Designing a minibinder against an OsmC family peroxiredoxin

The starting design is a helical minibinder of 66 residues that lays two of its helices against an OsmC family peroxiredoxin from Flaviflexus. All structures and outcomes here are computed predictions, untested by experiment.

Target sequence: MKAVRTGVREWIATNDRGAVVKIGDAEAPEVFSPGELLQLAAATCAGLSIDHRLTYALGEDIHVTLEVEPERVAGENRYSAIDTVFSLDLSSLSGEELERLLEKVHEAIERSCTVKRTLDATAESRHRLVDRPLGQRSAE

Starting design: HLSPAELRRLRRLVIRKYVIAARTSPTAAEFRRRAARIRRRYEGYPGMADLMRFLHNILIQRFKNQ

Structure prediction before any mutation:
């Protein structure tokens, strides 16, 4: 996976599978900010971790939305928490079916959500500058 | 110091209490009040604060149209 600078405060990220993400400032149009990507990673990792449990209990056509509610530390440009809120119709489940689903979903997030496990632990972000000339041509 | 089996039983009990509170509360305000009582009782046990936040966030949606 790599990102290439495409302009002032603008990046395009790609992976080996053809996915593309445009990255820029939080107020810039048609891009995600790094903070929004972090929030989406937390929310959608949880969503993917529970998908089989939801479809098994409620069917493959179930409508689910995710909303992300970050908590910020005033004056420190960082999140203190990232809350993911799932919205879906659970009214078809009995009390016992609902209890079982909630237990299984919670367990799946705790065991299988790499992003949650990483955020709940101390992970270090490291940076290096490496001088890599674009190449030397025979004629300039 | 609870064993893993005791913690699992406690988690199931807390889940049940939240589900009962959600199904029997007539309003979001009543649910929040009952959830706060459950939280005060169990938040000191390992992992319970996170579990109870998860339960609250999903069950409160039953009251969004009220």
């Amino acid at each position: 996976m790599k990102a290439v600078r495409t302009g002032v405060r603008e990046w395009i990220a790609t992976n080996d599978r053809g996915a593309v993400v445009k990255i820029g400032d939080a107020e810039a149009p048609e891009v995600f900010s790094p903070g929004e990507l972090l929030q989406l990673a937390a929310a959608t990792c949880a969503g993917l971790s529970i998908d089989h449990r939801l479809t098994y209990a409620l069917g493959e056509d179930i409508h689910v939305t995710l909303e992300v509610e970050p908590e910020r530390v005033a004056g420190e440009n960082r999140y203190s928490a990232i809350d993911t809120v799932f919205s879906l119709d659970l009214s078809s489940l009995s009390g016992e079916e609902l209890e079982r689903l909630l237990e299984k979903v919670h367990e799946a997030i705790e065991r299988s959500c790499t992003v949650k496990r990483t955020l709940d632990a101390t992970a270090e972000s490291r940076h290096r500058l490496v001088d890599r000339p674009l190449g030397q041509r025979s004629a300039e | 110091h609870l064993s893993p089996a005791e913690l699992r039983r406690l988690r199931r009990l807390v889940i049940r209490k939240y589900v009962i509170a959600a199904r029997t509360s007539p309003t979001a305000a009543e649910f929040r009040r009952r959830a706060a009582r459950i939280r005060r009782r169990y938040e000191g046990y390992p992992g319970m604060a996170d579990l109870m936040r998860f339960l609250h966030n999903i069950l409160i949606q039953r009251f969004k149209n009220q």

Binder helix 1 rests on a target helix. Its R12 and R16 form salt bridges with target E103 and E99, respectively, I15 and V19 cover the surface around target L98 and L102, and R23 meets target G95. On binder helix 3, F54, L55, I58 and L59 gather around target L102, while Q61 hydrogen-bonds to the backbone of target L88 and K64 pairs with target E67.

Every change is in the binder. Each mutant is built from and compared with the best design so far, called the baseline.

1. The R12Y+V19L substitutions reduce predicted affinity for the target. Tyrosine cannot keep the salt bridge from R12 to target E103, and leucine adds bulk where V19 meets target L98 and E99. The mutant has no reliable bound structure, so either explanation is an inference. The starting design remains the baseline.

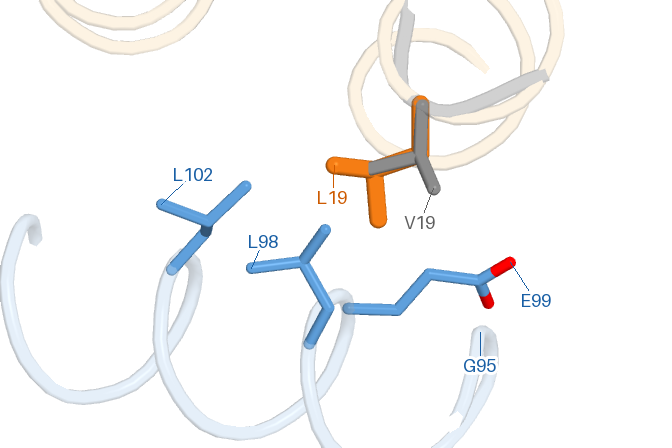
V19L is laid onto the earlier design's pose near target L98, E99 and L102, with the old side chain gray, the new one orange and target residues blue. Here and below, any dashes link polar atoms that lie close in one sampled model; the text counts only contacts that most of the models share.

2. In mutant L51M+F54Y, predicted target binding is diminished. In the baseline, L51 touches target H106, and F54 lies among target L102, V105, H106 and I109. Tyrosine may bring a hydroxyl into a largely nonpolar patch, or flexible methionine may pack less well, but the mutant's placement is too uncertain to tell. Neither change is kept.

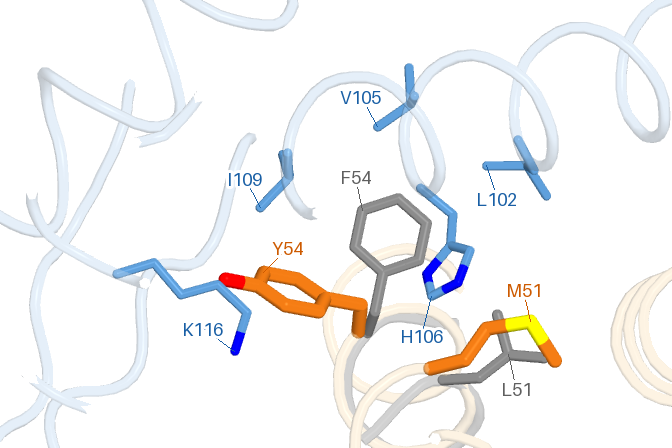
L51M+F54Y is shown with target L102, V105, H106 and I109.

3. For D50E+L51I, predicted binding moves in neither direction. D50 sits near the like charge of target D120; the longer E50 hydrogen-bonds to target H106 but approaches another acid, E110. I51 keeps the contact with H106. Elsewhere, binder Q61 gains contact with target V85 while F54 loses target L102. Gains and losses plausibly cancel, and the baseline stays.

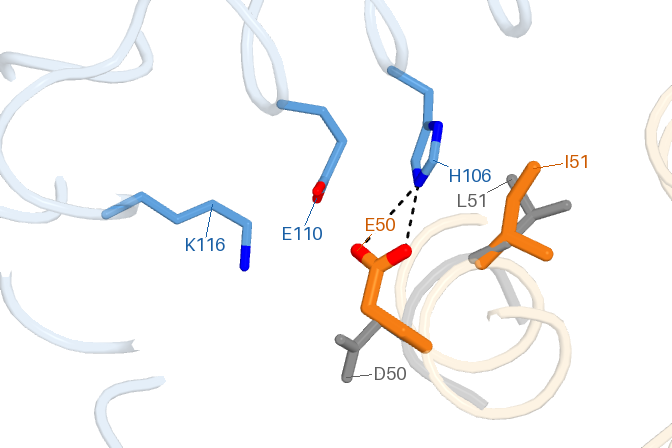
D50E+L51I is shown with target H106, E110 and K116.

4. The R12M+R16Y substitutions lower the modelled affinity and are dropped. Both arginines pair with target glutamates, E103 and E99, and neither replacement carries a charge. No dependable binding mode emerges, perhaps because helix 1 no longer complements this acidic face.

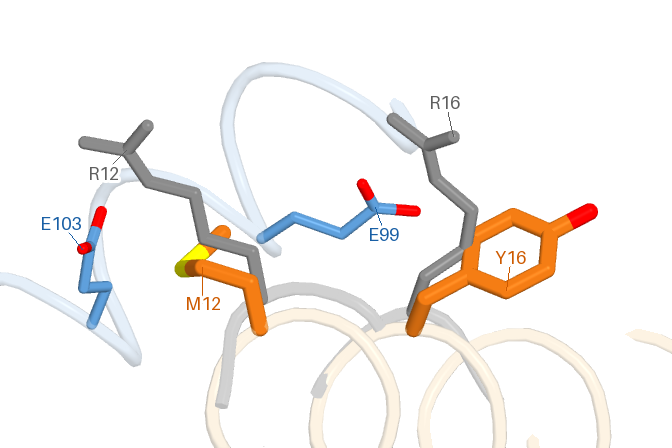
R12M+R16Y is shown with target E99 and E103.

5. Mutant R16K+F54Y shows diminished binding in the prediction, and its position on the target is unresolved. Lysine keeps the charge that R16 offers target E99, with less reach and fewer hydrogen-bond donors. F54Y recurs from mutant 2, casting suspicion on a hydroxyl near target V105 and I109 without isolating its effect. The baseline is unchanged.

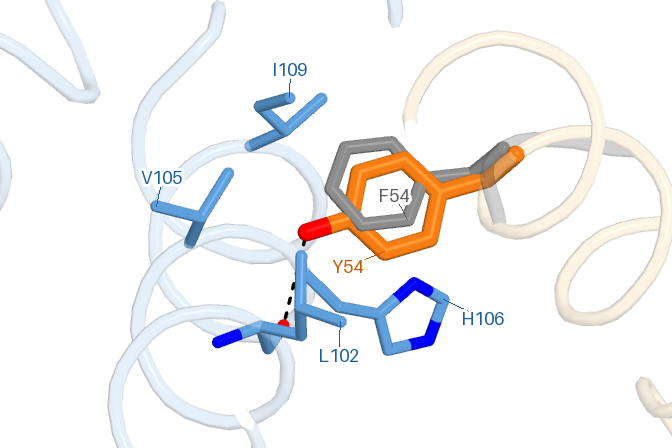
F54Y is shown with target L102, V105, H106 and I109.

6. For L51A+F54A, the direction of predicted binding is downward. Alanines strip away most of the surface that L51 and F54 present to target H106 and its nonpolar neighbors. Lost packing is a likely cause, although there is no trustworthy complex to inspect. Both changes are discarded.

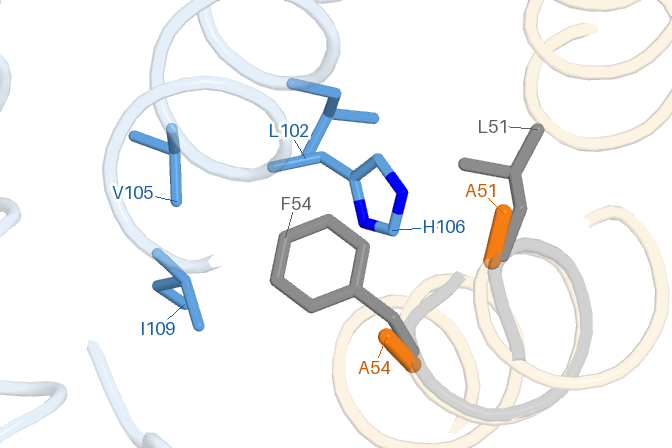
L51A+F54A is laid onto the earlier design's pose near target L102, V105, H106 and I109.

7. The R23S+L59M substitutions reduce computed affinity, so the baseline holds. Serine may be too short to reach target G95 as R23 does, and methionine may fit target L102 less snugly than the branched L59. With the mutant's docking uncertain, the contacts do not settle the cause.

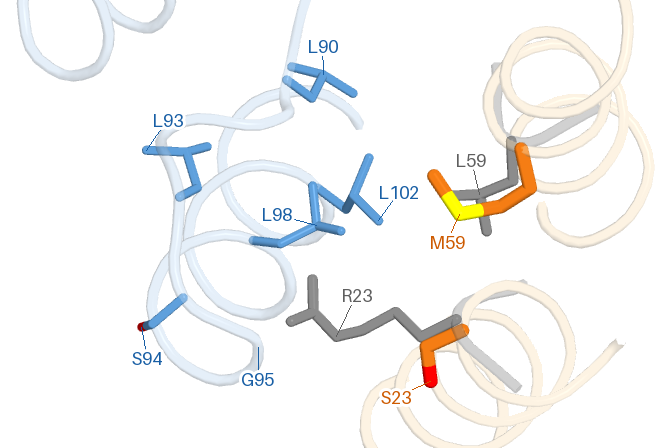
R23S+L59M is shown with target L90, L93, G95, L98 and L102.

8. In mutant F54W+I58F, expected binding is diminished. Both changes enlarge side chains that already touch the target, F54 along its helix and I58 against its L88, L90 and L102. No convincing fit is found, and crowding is a reasonable guess: extra hydrophobic surface helps only where there is room. Neither change is retained.

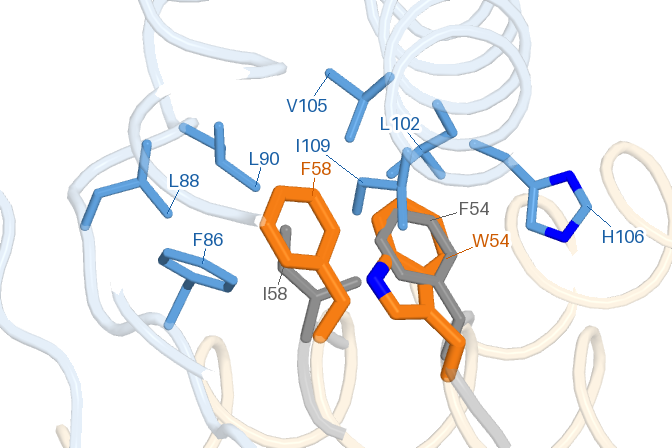
F54W+I58F is shown with target F86, L88, L90, L102 and I109.

9. With R12N+L55I, predicted binding moves downward and the bound arrangement is unclear. Short, neutral asparagine cannot replace the salt bridge to target E103, while isoleucine shifts the branch point of the side chain facing target L102. Either could contribute. The starting design is still the baseline.

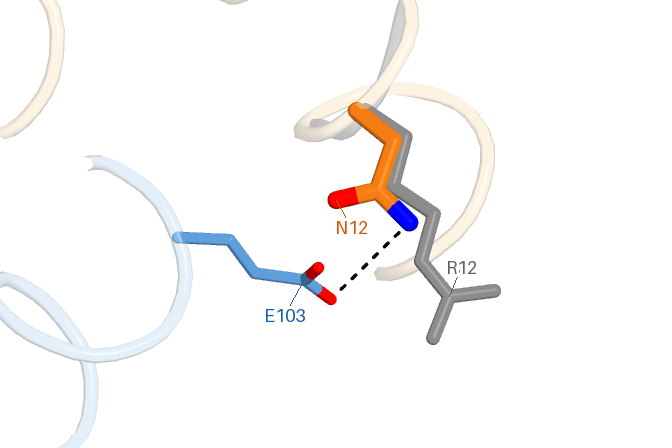
R12N is shown with target E103.

10. The F54I+Q61S substitutions enhance predicted affinity for the target. I54 touches only target I109, a narrower footprint than that of F54, and S61 preserves both the contact with target S87 and the hydrogen bond to the L88 backbone. The new contacts appear elsewhere: binder R53 forms a salt bridge with target D83, and binder N57 hydrogen-bonds to the backbone of target T84. Smaller side chains may let helix 3 settle against this target strand, though neither change can be credited alone. The mutant becomes the baseline.

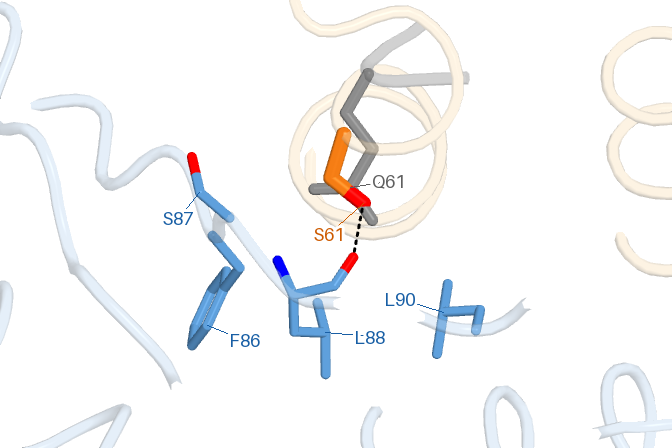
Q61S is shown with target F86, S87, L88 and L90.

11. In mutant L7F+L55V, predicted target binding is enhanced. L7 has no lasting contact with the target, whereas F7 rests against target H106. V55 touches target L102 as leucine does. Binder R11 also joins the interface, forming a salt bridge with target E103 and a hydrogen bond to H106, while R12 stops packing against E103. The gain may reflect this longer footprint of helix 1, but the changes are not tested separately. Both are carried forward.

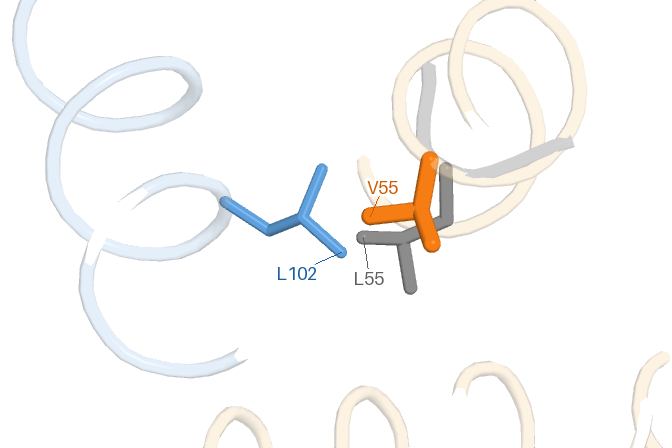
L55V is shown with target L102.

12. For R23K+S61E, predicted binding turns sharply downward. In the baseline, R23 only grazes target G95, while S61 hydrogen-bonds to the backbone of target F86 and L88. Glutamate is larger, charged and unable to donate a hydrogen bond as serine does, which makes it the likelier culprit. The mutant cannot be placed reliably enough to confirm this, and it is set aside.

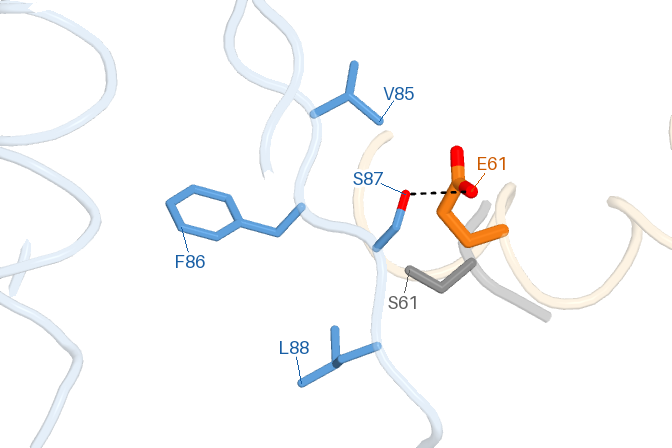
S61E is shown with target V85, F86, S87 and L88.

13. The A22N+V55L substitutions raise the modelled affinity. Position 55 returns to leucine, still against target L102, and position 22 makes no persistent target contact before or after. However, binder R23 now hydrogen-bonds to the backbone of target L90 and L93, and N57 adds a hydrogen bond to target D83. The changed residues' own contacts do not explain the gain; a small shift in seating might. This is the new baseline.

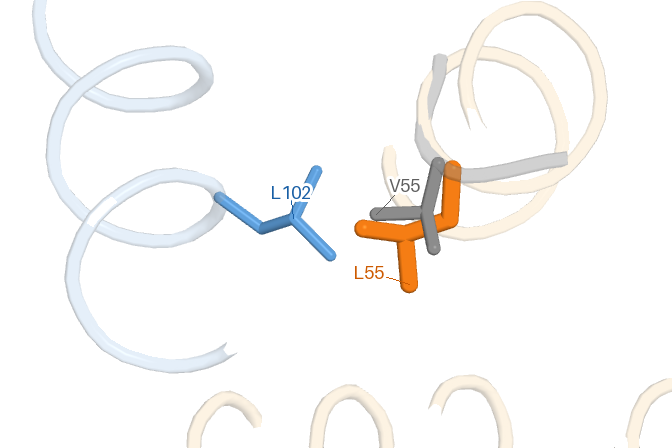
V55L is shown with target L102.

14. Mutant R23A+N57R has greatly diminished predicted binding and no well-defined place on the target. Alanine cannot make the hydrogen bonds from R23 to the target loop. N57 fits closely along the target strand, bonding to D83 and the T84 backbone and touching V85, where arginine is probably too long. Two separate anchors may fail together, and the baseline stands.

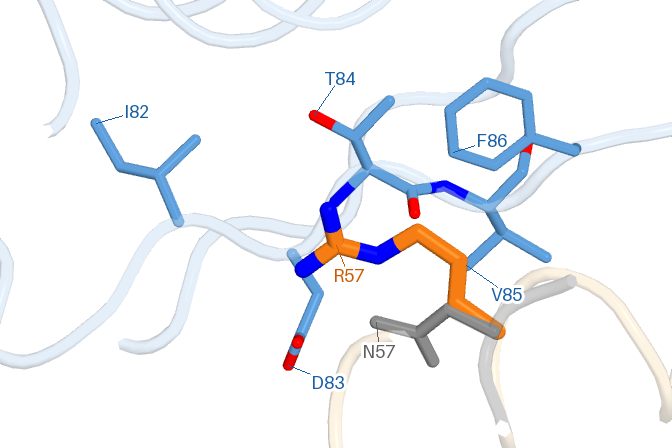
N57R is laid onto the earlier design's pose near target D83, T84, V85 and F86.

15. For R23S+N57D, the direction of computed binding is steeply downward. Serine lacks the reach of R23 toward target L90 and L93. Aspartate is about the size of asparagine, but gives up the amide donor and would put a negative charge beside target D83. These remain inferences, since no credible complex is obtained. Neither change is kept.

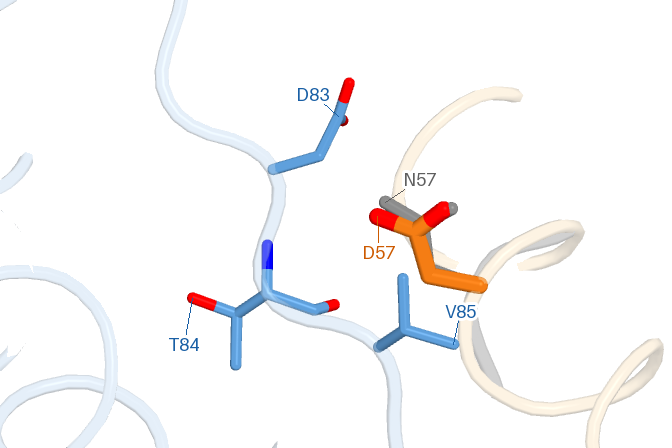
N57D is laid onto the earlier design's pose near target D83, T84 and V85.

16. The L55K+L59Q substitutions greatly reduce predicted affinity and are rejected. Both leucines lie against target L102, and L59 also meets target L98. The mutant finds no settled orientation, plausibly because burying a charge and an amide on this hydrophobic patch removes their water without supplying polar partners.

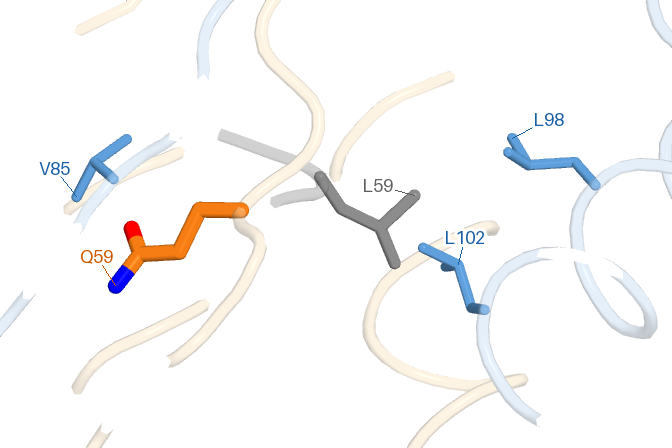
L59Q is shown with target V85, L98 and L102.

17. In mutant D50S+N57R, expected binding is greatly diminished. S50 makes no stable target contact, escaping the like charges of target E110 and D120 but losing the salt bridge from D50 to target K116. R57 retains only contact with target V85: the hydrogen bonds to D83 and T84 disappear, as does the backbone-to-backbone bond with F86. Together with mutant 14, this suggests that arginine disrupts the fit along the strand, although D50S may share the cost. The baseline stays.

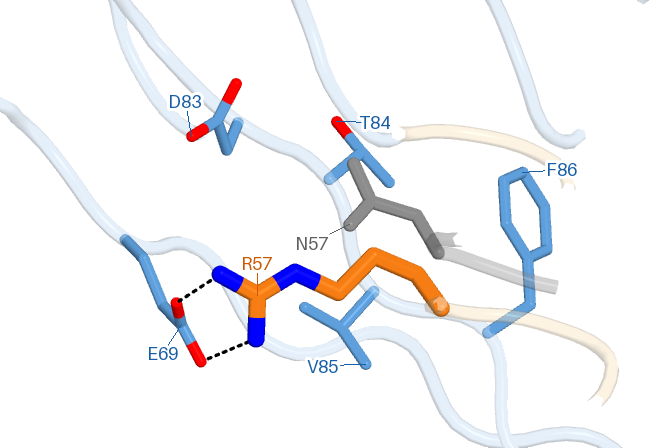
N57R is shown with target E69, D83, T84, V85 and F86.

18. With I15M+V19Q, predicted binding falls steeply. I15 and V19 are compact, branched residues that together cover target L98, E99, L102 and E103. Both replacements are longer and more flexible, and glutamine is polar, so poorer packing is a plausible cause. The mutant's own contacts are uncertain, and it is not adopted.

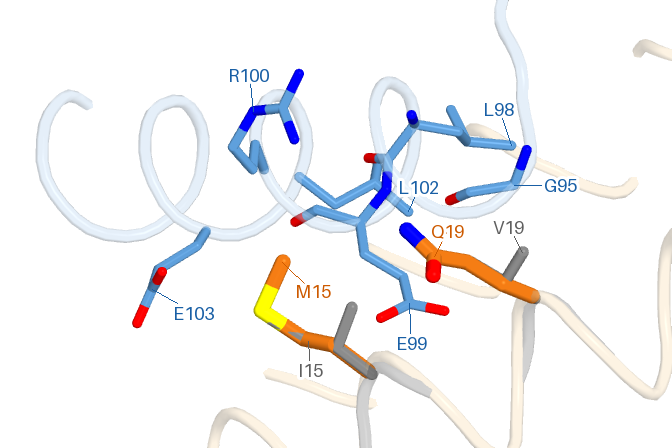
I15M+V19Q is laid onto the earlier design's pose near target L98, E99, L102 and E103.

19. The L55K+N57S substitutions sharply reduce computed affinity and leave the binding geometry in doubt. Lysine would again bring a charge to target L102, while serine probably cannot span the hydrogen bonds that N57 makes to target D83 and T84. Their separate costs are unknown, and the baseline is retained.

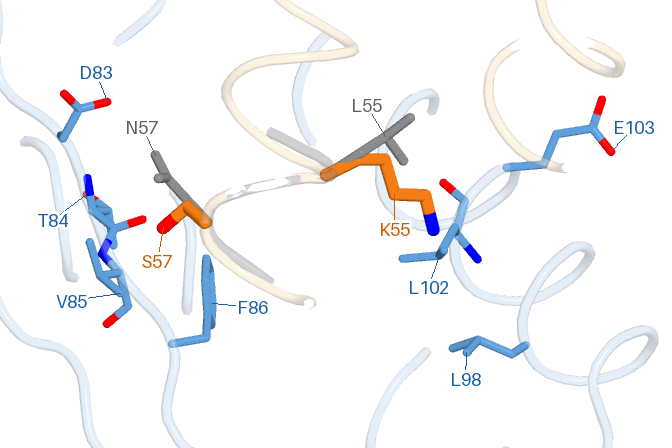
L55K+N57S is laid onto the earlier design's pose near target D83, T84, V85, L98 and L102.

The best design overall is mutant 13, which differs from the start by L7F+A22N+F54I+Q61S. Its predicted binding is far better than that of the starting design, and its interface is modelled with confidence.

Final design: HLSPAEFRRLRRLVIRKYVIANRTSPTAAEFRRRAARIRRRYEGYPGMADLMRILHNILISRFKNQ

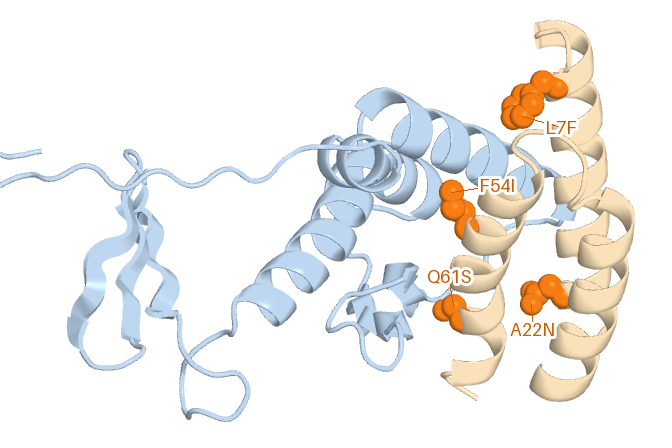
The whole final complex is shown with the target pale blue, the binder pale orange and the side chains that differ from the start as orange spheres.

The predictions favor a binder that covers the target's hydrophobic patch around L98, L102 and I109 with medium-sized aliphatic side chains: I15 and V19 on helix 1, and I54, L55, I58 and L59 on helix 3. Mutants that put polar or charged residues here fare much worse, and those with larger aromatics or alanine at position 54 also lose ground.

Around this core, they favor polar groups of the right length. Binder N57 and the small S61 hydrogen-bond along the target strand and the start of its loop, with R53 pairing with target D83 and R23 reaching the loop backbone. Arginine, aspartate or serine at 57 and glutamate at 61 appear only in mutants with large predicted losses.

On the target helix, the predictions favor the aromatic F7 beside target H106 and arginines facing the glutamates, notably binder R11 with target E103 and E107. Every mutant that replaces an interface arginine on helix 1 fares worse. Because all changes come in pairs, these preferences are firmer as a pattern than as rules for any single position.